# Nanobody substitutions against a halobacterial DUF7344 protein

The target was a DUF7344 domain-containing protein from Halobacteria, possibly a single domain of it: MAEPPSVDERYRLLASQRRRLVLEHLAGRANPVDLTALASAIATREQNHDTGHECVGHVAISLHHVHLPMLSQFGLLEYDAGATRIGSCPSRADARALTAL

The starting binder was a 124-residue nanobody: QVQLQESGGGLVQAGGSLRLSCTTSGFTLNTFADSWFRQAPGEEREFVGAINSFLDKTDYADSVKGRFTISRDNAKNTFYLQMNSLKTEDTAVYYCAKKLQFELSRRPSDYSYWGQGTQVTVSS

Predicted starting complex, target first:
């Protein structure tokens, strides 16, 4: 993304509970997380909040195709789609991208 | 592991200004709420203000509105409390705090991570 996202785009990014839960889940973790483990954790958190009931497989599909690419585009995490792995802490380079927001 | 460290406290005359800093480690994201609280001897911890710079939202206690400003420098992973027009009533230990949720909160119990505190003393 060549220009920083607008405030409206940032609100829309965080309007999804699933994306918010991903960020919350990753916030205190140093180690990379694979897609299946993340999807399982998110499905559990959605059920605990009584706001979701999708199976782990459906959660993983949406994370892989929609949510993780979006979060990565905003510089909030690193997603290796080929390996289906998520960086739990952005690099210093990613921190610079977040600063531009 | 998330750690917060306050700095910038000290002694200042009434009417003066002071800027506190809170440096975080273990977090690099600016999407969560950050807050300042203060506690005078024998009193409960009092909300000062909160910010979520990713959502461009701030909240301030009535007692500090117009005098205090919270800001964040994401490149330094640090947020600040600029305190102007200081009064003797502002004397307290100031604590920075962070919660892993996006909504601002005035309740100390909603914040998961806390600094050790920095003393601010305002002399008349």
């Amino acid at each position: 993304m060549a220009e920083p996202p607008s405030v409206d785009e940032r609100y829309r990014l965080l309007a999804s509970q699933r994306r918010r839960l991903v960020l919350e889940h990753l916030a205190g973790r140093a180690n990379p997380v694979d897609l299946t483990a993340l999807a399982s954790a998110i499905a559990t958190r959605e059920q605990n909040h009584d706001t979701g009931h999708e199976c782990v497989g459906h959660v993983a599909i949406s994370l892989h195709h929609v949510h993780l690419p979006m979060l990565s585009q905003f510089g909030l995490l690193e997603y290796d789609a080929g390996a289906t792995r998520i960086g739990s802490c952005p690099s210093r380079a990613d921190a610079r991208a977040l600063t531009a927001l | 592991q998330v750690q917060l460290q306050e700095s910038g406290g000290g002694l200042v005359q009434a009417g003066g200004s002071l800027r506190l800093s809170c440096t975080t480690s273990g977090f690099t994201l600016n999407t969560f709420a950050d807050s300042w609280f203060r506690q005078a001897p024998g009193e409960e911890r009092e909300f000062v203000g909160a910010i979520n710079s990713f959502l461009d939202k701030t909240d301030y206690a009535d007692s500090v509105k117009g005098r205090f400003t919270i800001s964040r420098d994401n490149a330094k992973n640090t947020f600040y409390l600029q305190m102007n027009s200081l009064k003797t009533e502002d004397t307290a230990v100031y604590y920075c705090a962070k919660k892993l949720q996006f909504e601002l909160s005035r309740r100390p119990s909603d914040y998961s991570y806390w600094g050790q505190g920095t003393q601010v003393t305002v002399s008349s």

The site was largely helical. Leu14 and Leu23 of the target, with Leu76 from a loop, offered a hydrophobic surface, accompanied by Val7, Tyr11 and the charged Arg10, Arg20 and Glu24. In the starting model, the nanobody's CDR1 lay over target Leu23, Ala27 and Leu76, CDR2 covered the stretch from Val7 to Leu14, and CDR3 reached from Leu14 to Ala27.

All structures and binding outcomes were computed from models of the complex, and none was measured. Residues are numbered sequentially along each chain, without an antibody scheme.

## Trial 1: S53T/T58I

The CDR2 pair S53T/T58I gave a predicted gain and became the running best. Binder residue 53 only grazed target Arg10 before and after, and neither residue at 58 held a lasting contact. The nanobody settled differently, however: its Asp56 formed a salt bridge with target Arg10, while its Thr31 and Leu100 reached target Leu23 and Glu24. The benefit may have been indirect, and this trial could not assign it to either substitution.

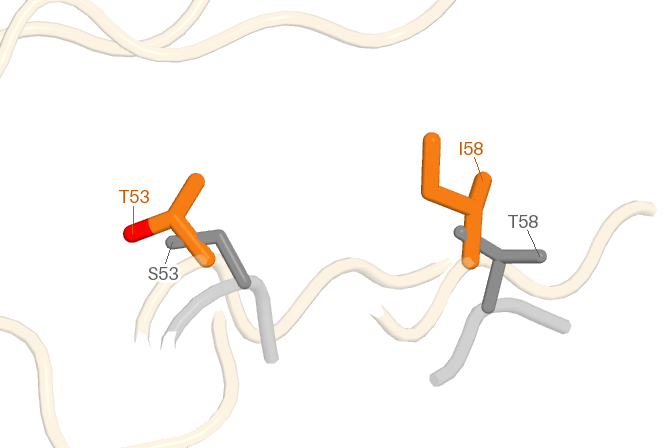
S53T/T58I, with old side chains gray and new ones orange; target residues, blue in other close-ups, are too distant to appear. In every panel, a dashed line is a polar contact in that particular model; the discussion ignores those that don't recur across predictions.

## Trial 2: L100F

With L100F in CDR3, computed binding went down. The leucine had rested against target Glu24 and Ala27, whereas the phenylalanine met Ala27 and Gly28. The binder moved, so that its Phe102 gained target Leu23 and Glu24, but its Thr31, Phe54 and Leu55 lost Leu23, Leu13 and Arg10, respectively. The larger ring seemed to fit at the expense of the other loops.

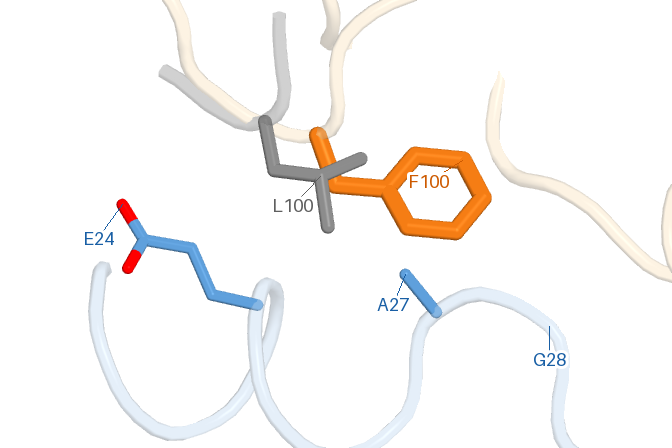
L100F beside target Glu24, Ala27 and Gly28.

## Trial 3: T31I

T31I in CDR1 ranked worse. The threonine had bridged target Leu23 and Leu76, but isoleucine kept only Leu23. As the binder repositioned, CDR2 gained contacts with target Tyr11, while binder Phe27 lost its backbone hydrogen bond to target Gly28 and its contact with Arg29. The added bulk probably disturbed the seating of CDR1, despite the hydrophobic surroundings.

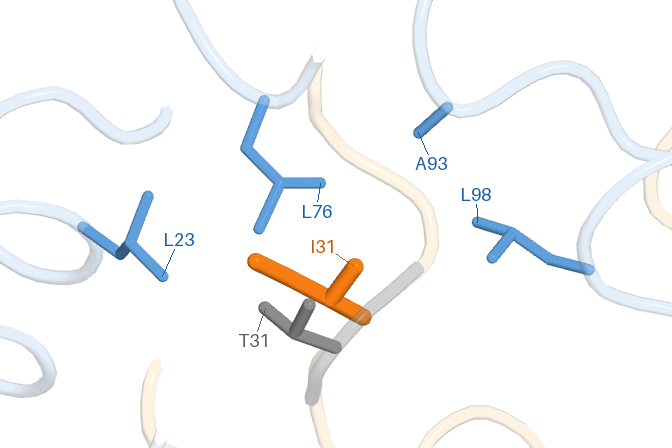
T31I among target Leu23, Leu76, Ala93 and Leu98.

## Trial 4: F102P

F102P brought a large predicted loss. In CDR3, Phe102 had lain against target Leu14 and Arg20, a suitable place for a ring, which can cover both a leucine and the long arm of an arginine. The variant could not be placed reliably on the target. Proline removed that aromatic surface and may also have bent the loop.

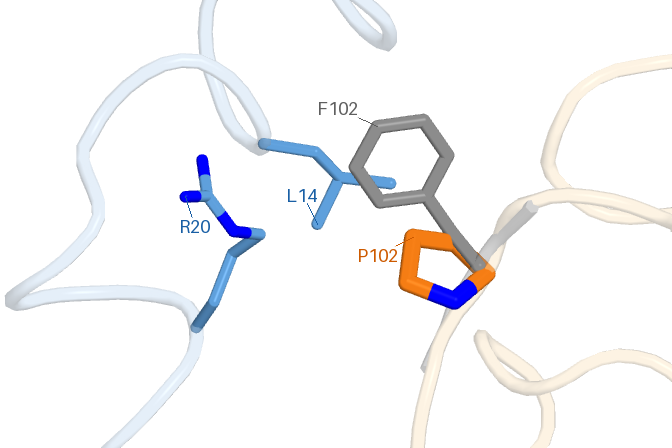
F102P overlaid on the earlier design's pose, with target Leu14 and Arg20.

## Trial 5: F54S

Computed binding fell sharply with F54S. This CDR2 phenylalanine had nestled among target Arg10, Leu13, Leu14 and Leu76, with a backbone hydrogen bond to Arg10. No trustworthy complex emerged for the serine variant. A small polar side chain presumably left the leucine cluster uncovered.

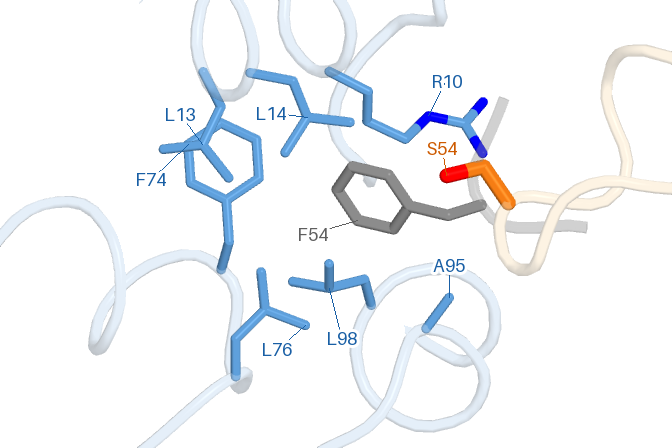
F54S superimposed on the earlier pose, near target Arg10, Leu13, Leu14, Phe74 and Leu76.

## Trial 6: F27S/N30V

The CDR1 pair F27S/N30V ranked far worse and gave no dependable binding orientation. Binder Phe27 had touched target Gly28, Arg29, Ser88 and Pro90 and shared a main-chain hydrogen bond with Gly28. Binder Asn30 had only brushed target Leu76 and Arg96. Loss of the ring was the likelier cause, although the two substitutions were not separated.

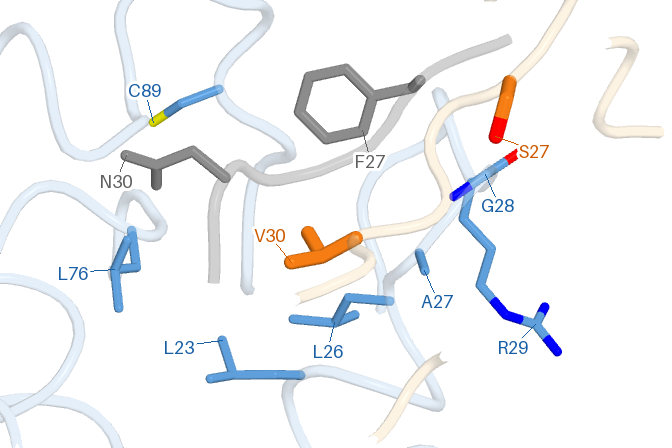
F27S/N30V laid over the earlier pose, with target residues including Leu26, Gly28, Arg29 and Leu76.

## Trial 7: L29W

L29W in CDR1 produced a large predicted loss. The leucine had sat against target Leu23, and with tryptophan the model no longer settled on a credible complex. The indole may have been too large for the space between CDR1 and the target helix.

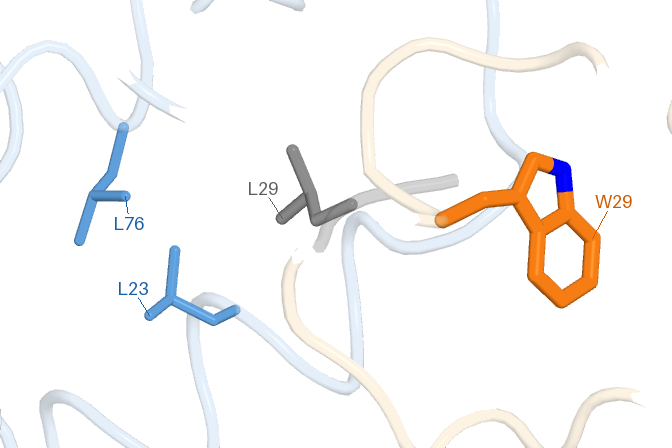
L29W with target Leu23 and Leu76.

## Trial 8: F102Y

F102Y sent computed binding steeply down. Tyrosine added only a hydroxyl to the ring that had met target Leu14 and Arg20, yet the binder's placement became uncertain. Together with the proline result, this suggested a need for a nonpolar ring, perhaps because a hydroxyl there lacked room or a hydrogen-bond partner.

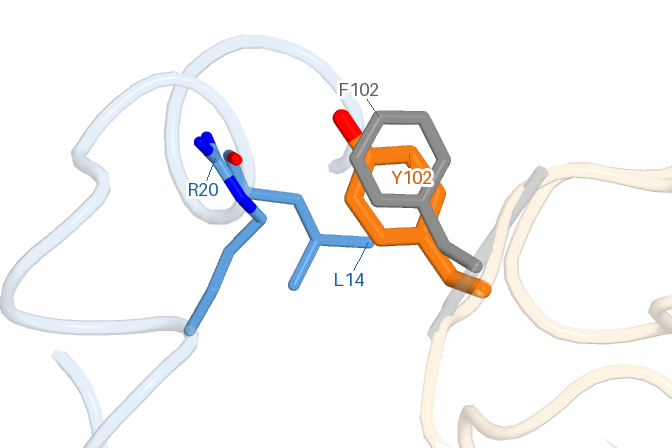
F102Y mapped onto the earlier pose, beside target Leu14 and Arg20.

## Trial 9: T28V

T28V in CDR1 ranked far worse, with no reliable model of the complex. The threonine had made only glancing contact with target Gly28, and valine is nearly the same shape, so the contacts did not explain the loss. The hydroxyl may have supported the loop's conformation.

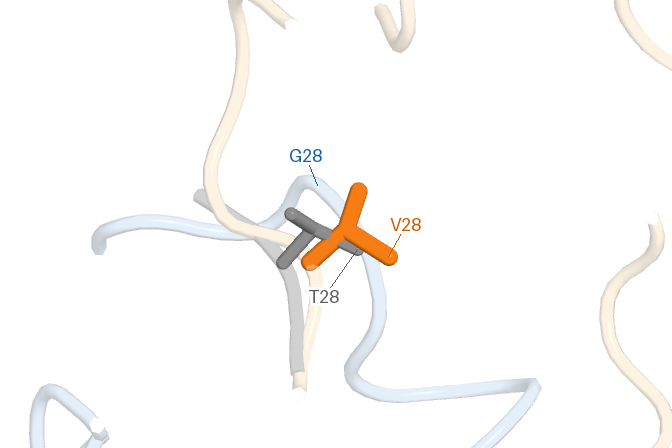
T28V next to target Gly28.

## Trial 10: D56E

With D56E in CDR2, computed binding went up, and the substitution joined S53T/T58I in the running best. Glutamate kept the aspartate's salt bridge to target Arg10 and also reached target Val7, although binder Phe27 lost touch with target Arg29. The extra methylene apparently let one side chain both pair a charge and cover some hydrophobic surface.

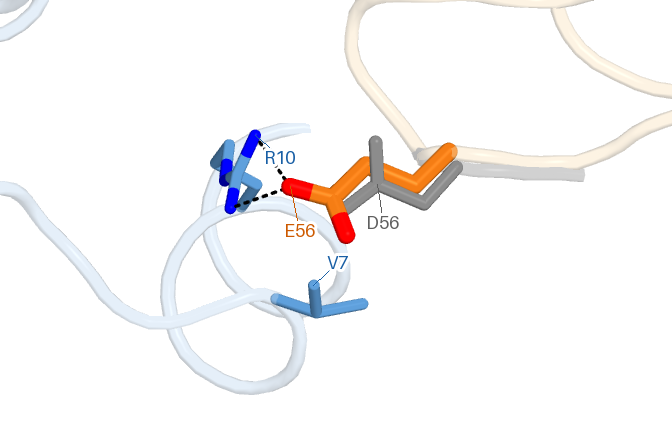
D56E with target Val7 and Arg10.

## Trial 11: T53S

T53S, which restored the starting serine, left the ranking essentially unchanged, and the binder kept Thr53. Either residue only skimmed target Arg10. The threonine's methyl group thus seemed to matter little in this background, which pointed tentatively to T58I as the useful half of the first trial.

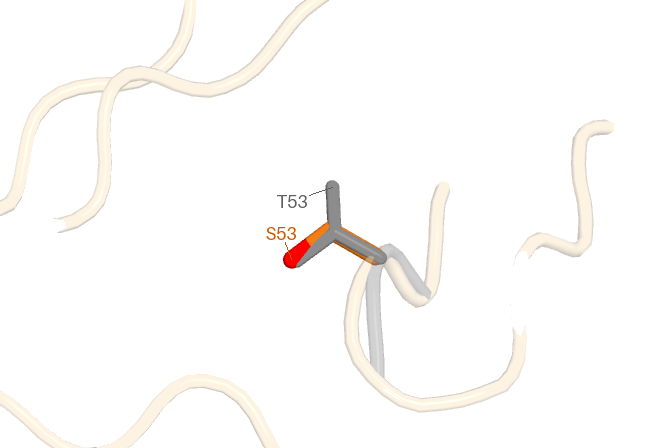
T53S, with no target residue near enough to be shown.

## Trial 12: G26Y

G26Y in CDR1 ranked about level with the running best and was not retained. The glycine had formed a main-chain hydrogen bond with target Gly28, whereas tyrosine leaned against that residue instead. One interaction appeared to replace another of similar worth.

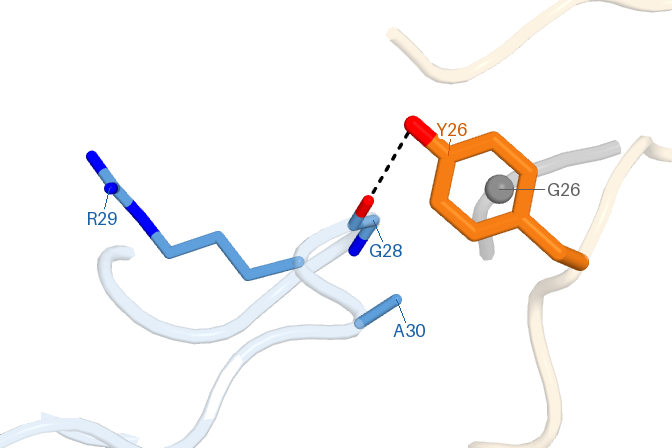
G26Y alongside target Gly28, Arg29 and Ala30.

## Trial 13: E56G/R107S

E56G/R107S led to a large predicted loss. Glycine at binder position 56 gave up both the salt bridge to target Arg10 and the contact with Val7. Position 107 in CDR3 had no persistent target contact as either arginine or serine. The contacts implicated E56G, though an indirect effect of R107S remained possible.

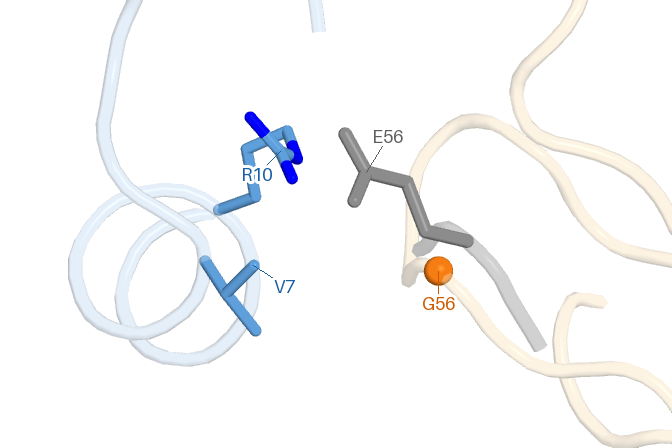
The E56G substitution, with target Val7 and Arg10.

## Trial 14: E56G/K57R

Computed binding dropped steeply with E56G/K57R. Binder Gly56 again lost hold of target Val7 and Arg10, and this time the nanobody shifted. Its residue 57 stayed positively charged and at the fringe of target Tyr11. Two large losses sharing E56G strengthened the case against glycine, although it was never tested alone.

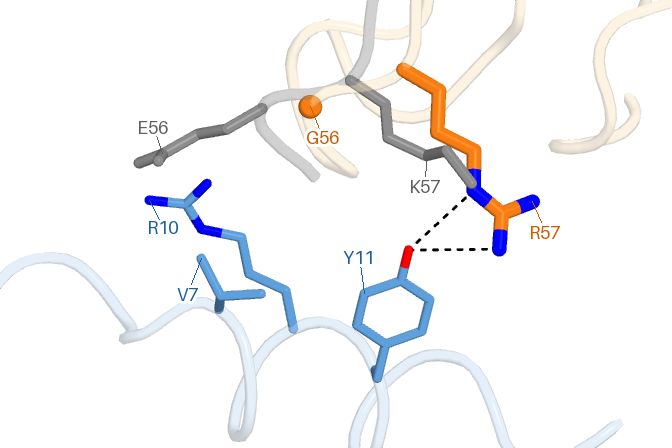
E56G/K57R near target Val7, Arg10 and Tyr11.

## Trial 15: E56W/K57I

E56W/K57I made no appreciable difference to computed binding, so the running best stood. Tryptophan exchanged the glutamate's contacts with target Val7 and Arg10 for one with Leu98, while isoleucine, like lysine, hardly reached target Tyr11. The salt bridge was therefore replaceable in this pairing. Binder position 56 seemed to need a side chain that engaged the target, whether by charge or hydrophobic contact, though K57I may have contributed.

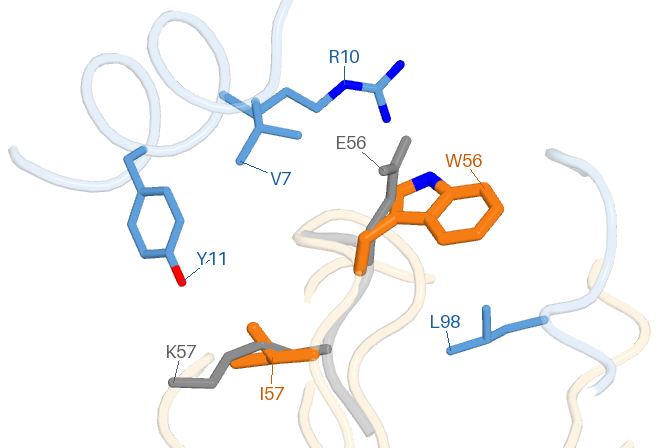
E56W/K57I with target Val7, Arg10, Tyr11 and Leu98.

## Trial 16: T31V/F54Y

T31V/F54Y ranked far worse. Binder Val31 kept target Leu76 but lost Leu23. Binder Tyr54 retained the backbone hydrogen bond and most of the phenylalanine's neighbours, but lost target Leu13. The nanobody also moved, bringing its Phe102 onto target Leu23. Removing a hydroxyl at 31 or introducing one among the leucines at 54 could each have been costly, and the trial did not distinguish them.

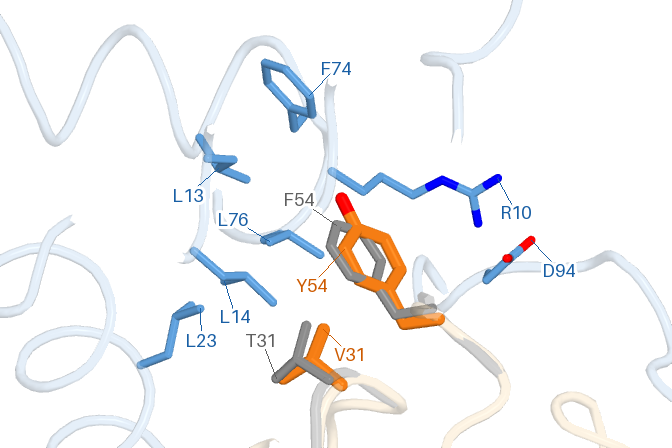
T31V/F54Y amid target residues including Arg10, Leu13, Leu14, Leu23 and Leu76.

## Trial 17: L29V

L29V yielded a predicted gain and was carried into the running best. The leucine had by then been touching target Leu23 and Arg92, whereas valine met Leu76. The binder reseated, with its Val2 reaching target Ala27 and its Phe27 gaining target Leu26 and a main-chain hydrogen bond to Arg29. Given the loss with tryptophan, a compact side chain here probably let CDR1 fit more closely.

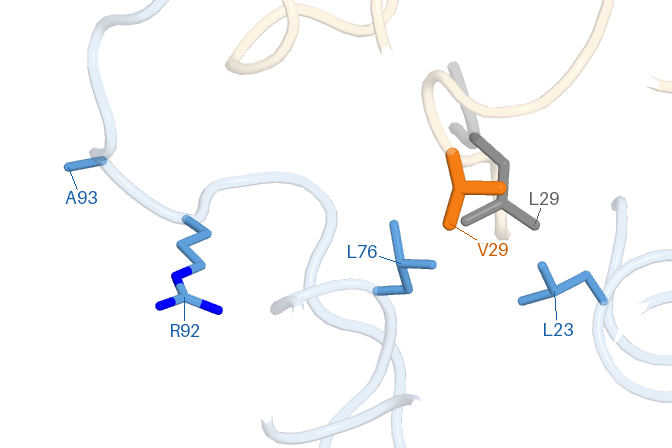
L29V among target Leu23, Leu76, Arg92 and Ala93.

## Trial 18: T31I

T31I, now alongside binder Val29 and Glu56, caused a large predicted loss. The threonine had contacted target Leu14, Leu23 and Leu76, while isoleucine touched Leu23 and Leu98. In the altered orientation binder Phe32 gained target Glu24, but the new contacts of binder Val2 and Phe27 disappeared. The penalty exceeded that in trial 3, perhaps because a closer-fitting CDR1 had less room for bulk.

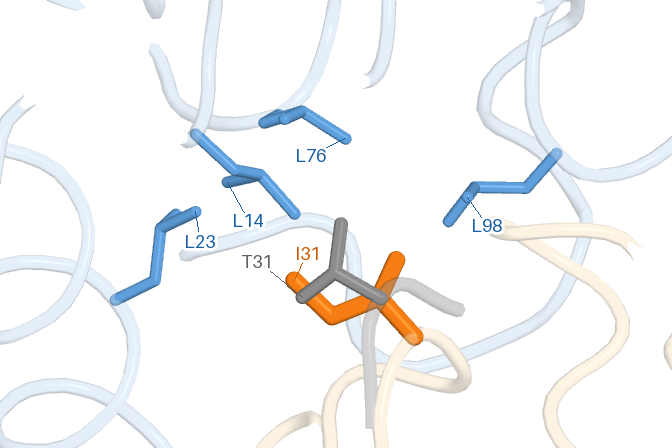
T31I with target Leu14, Leu23, Leu76 and Leu98.

## Trial 19: F27K/L100N

With F27K/L100N, computed binding went far down and no convincing complex was obtained. Binder Phe27 had lain among target Leu26, Arg29, Leu77 and Ser88, with main-chain hydrogen bonds to Gly28 and Arg29. Binder Leu100 had covered target Ala27. Both substitutions put polar groups where nonpolar side chains had made contact, and either or both could have caused the loss.

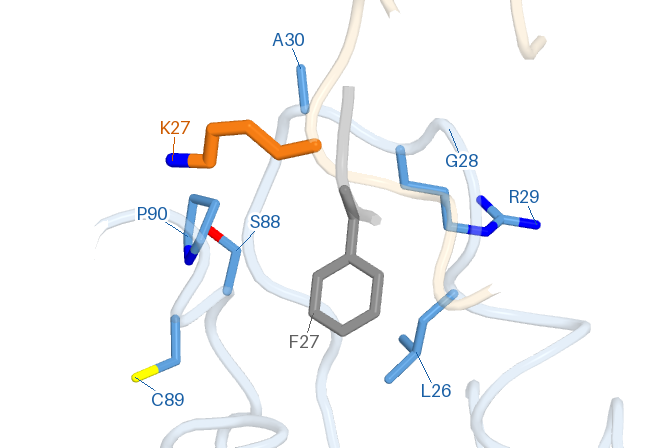
F27K overlaid on the earlier pose, with target residues including Leu26, Gly28, Arg29 and Ser88.

## The final design: L29V/S53T/D56E/T58I

The best design overall came from trial 17 and carried L29V/S53T/D56E/T58I: QVQLQESGGGLVQAGGSLRLSCTTSGFTVNTFADSWFRQAPGEEREFVGAINTFLEKIDYADSVKGRFTISRDNAKNTFYLQMNSLKTEDTAVYYCAKKLQFELSRRPSDYSYWGQGTQVTVSS

It ranked far better than the start, and its interface was predicted with confidence. Besides covering the helical site, it met the target's C-terminal tail, with binder Ile51 and Thr53 against target Leu98, Ile58 against Leu101, and framework Tyr60 against Ala100.

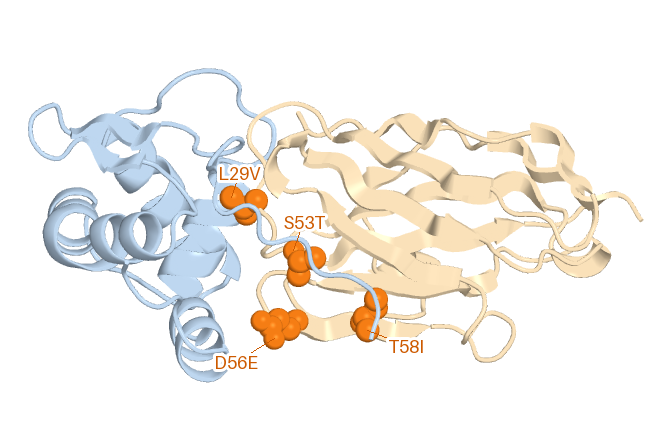
The whole final complex, with the target pale blue, the binder pale orange and the side chains changed by L29V/S53T/D56E/T58I as orange spheres.

## What this target wants from a binder

The predictions favored an interface carried by a phenylalanine in each CDR. Binder Phe54 sat among target Leu13, Leu14, Phe74 and Leu76, binder Phe102 lay against target Leu14 and Arg20, and binder Phe27 combined side-chain contact with main-chain hydrogen bonds to target Gly28 and Arg29.

Around these rings, the models preferred modest size on the binder: valine at 29, threonine at 31, and leucine over phenylalanine at 100. At 56 they favored a side chain long enough to engage the target, such as glutamate reaching Val7 and Arg10, with tryptophan comparable when paired with Ile57. Position 53 accepted serine or threonine and 26 tolerated tyrosine, while support for isoleucine at 58 was indirect.

The predictions argued against extra bulk at 29 or 31, valine at 28 and, from paired substitutions, glycine at 56. Above all, they favored keeping the three phenylalanines, since every variant that replaced one, even with tyrosine, ranked far worse.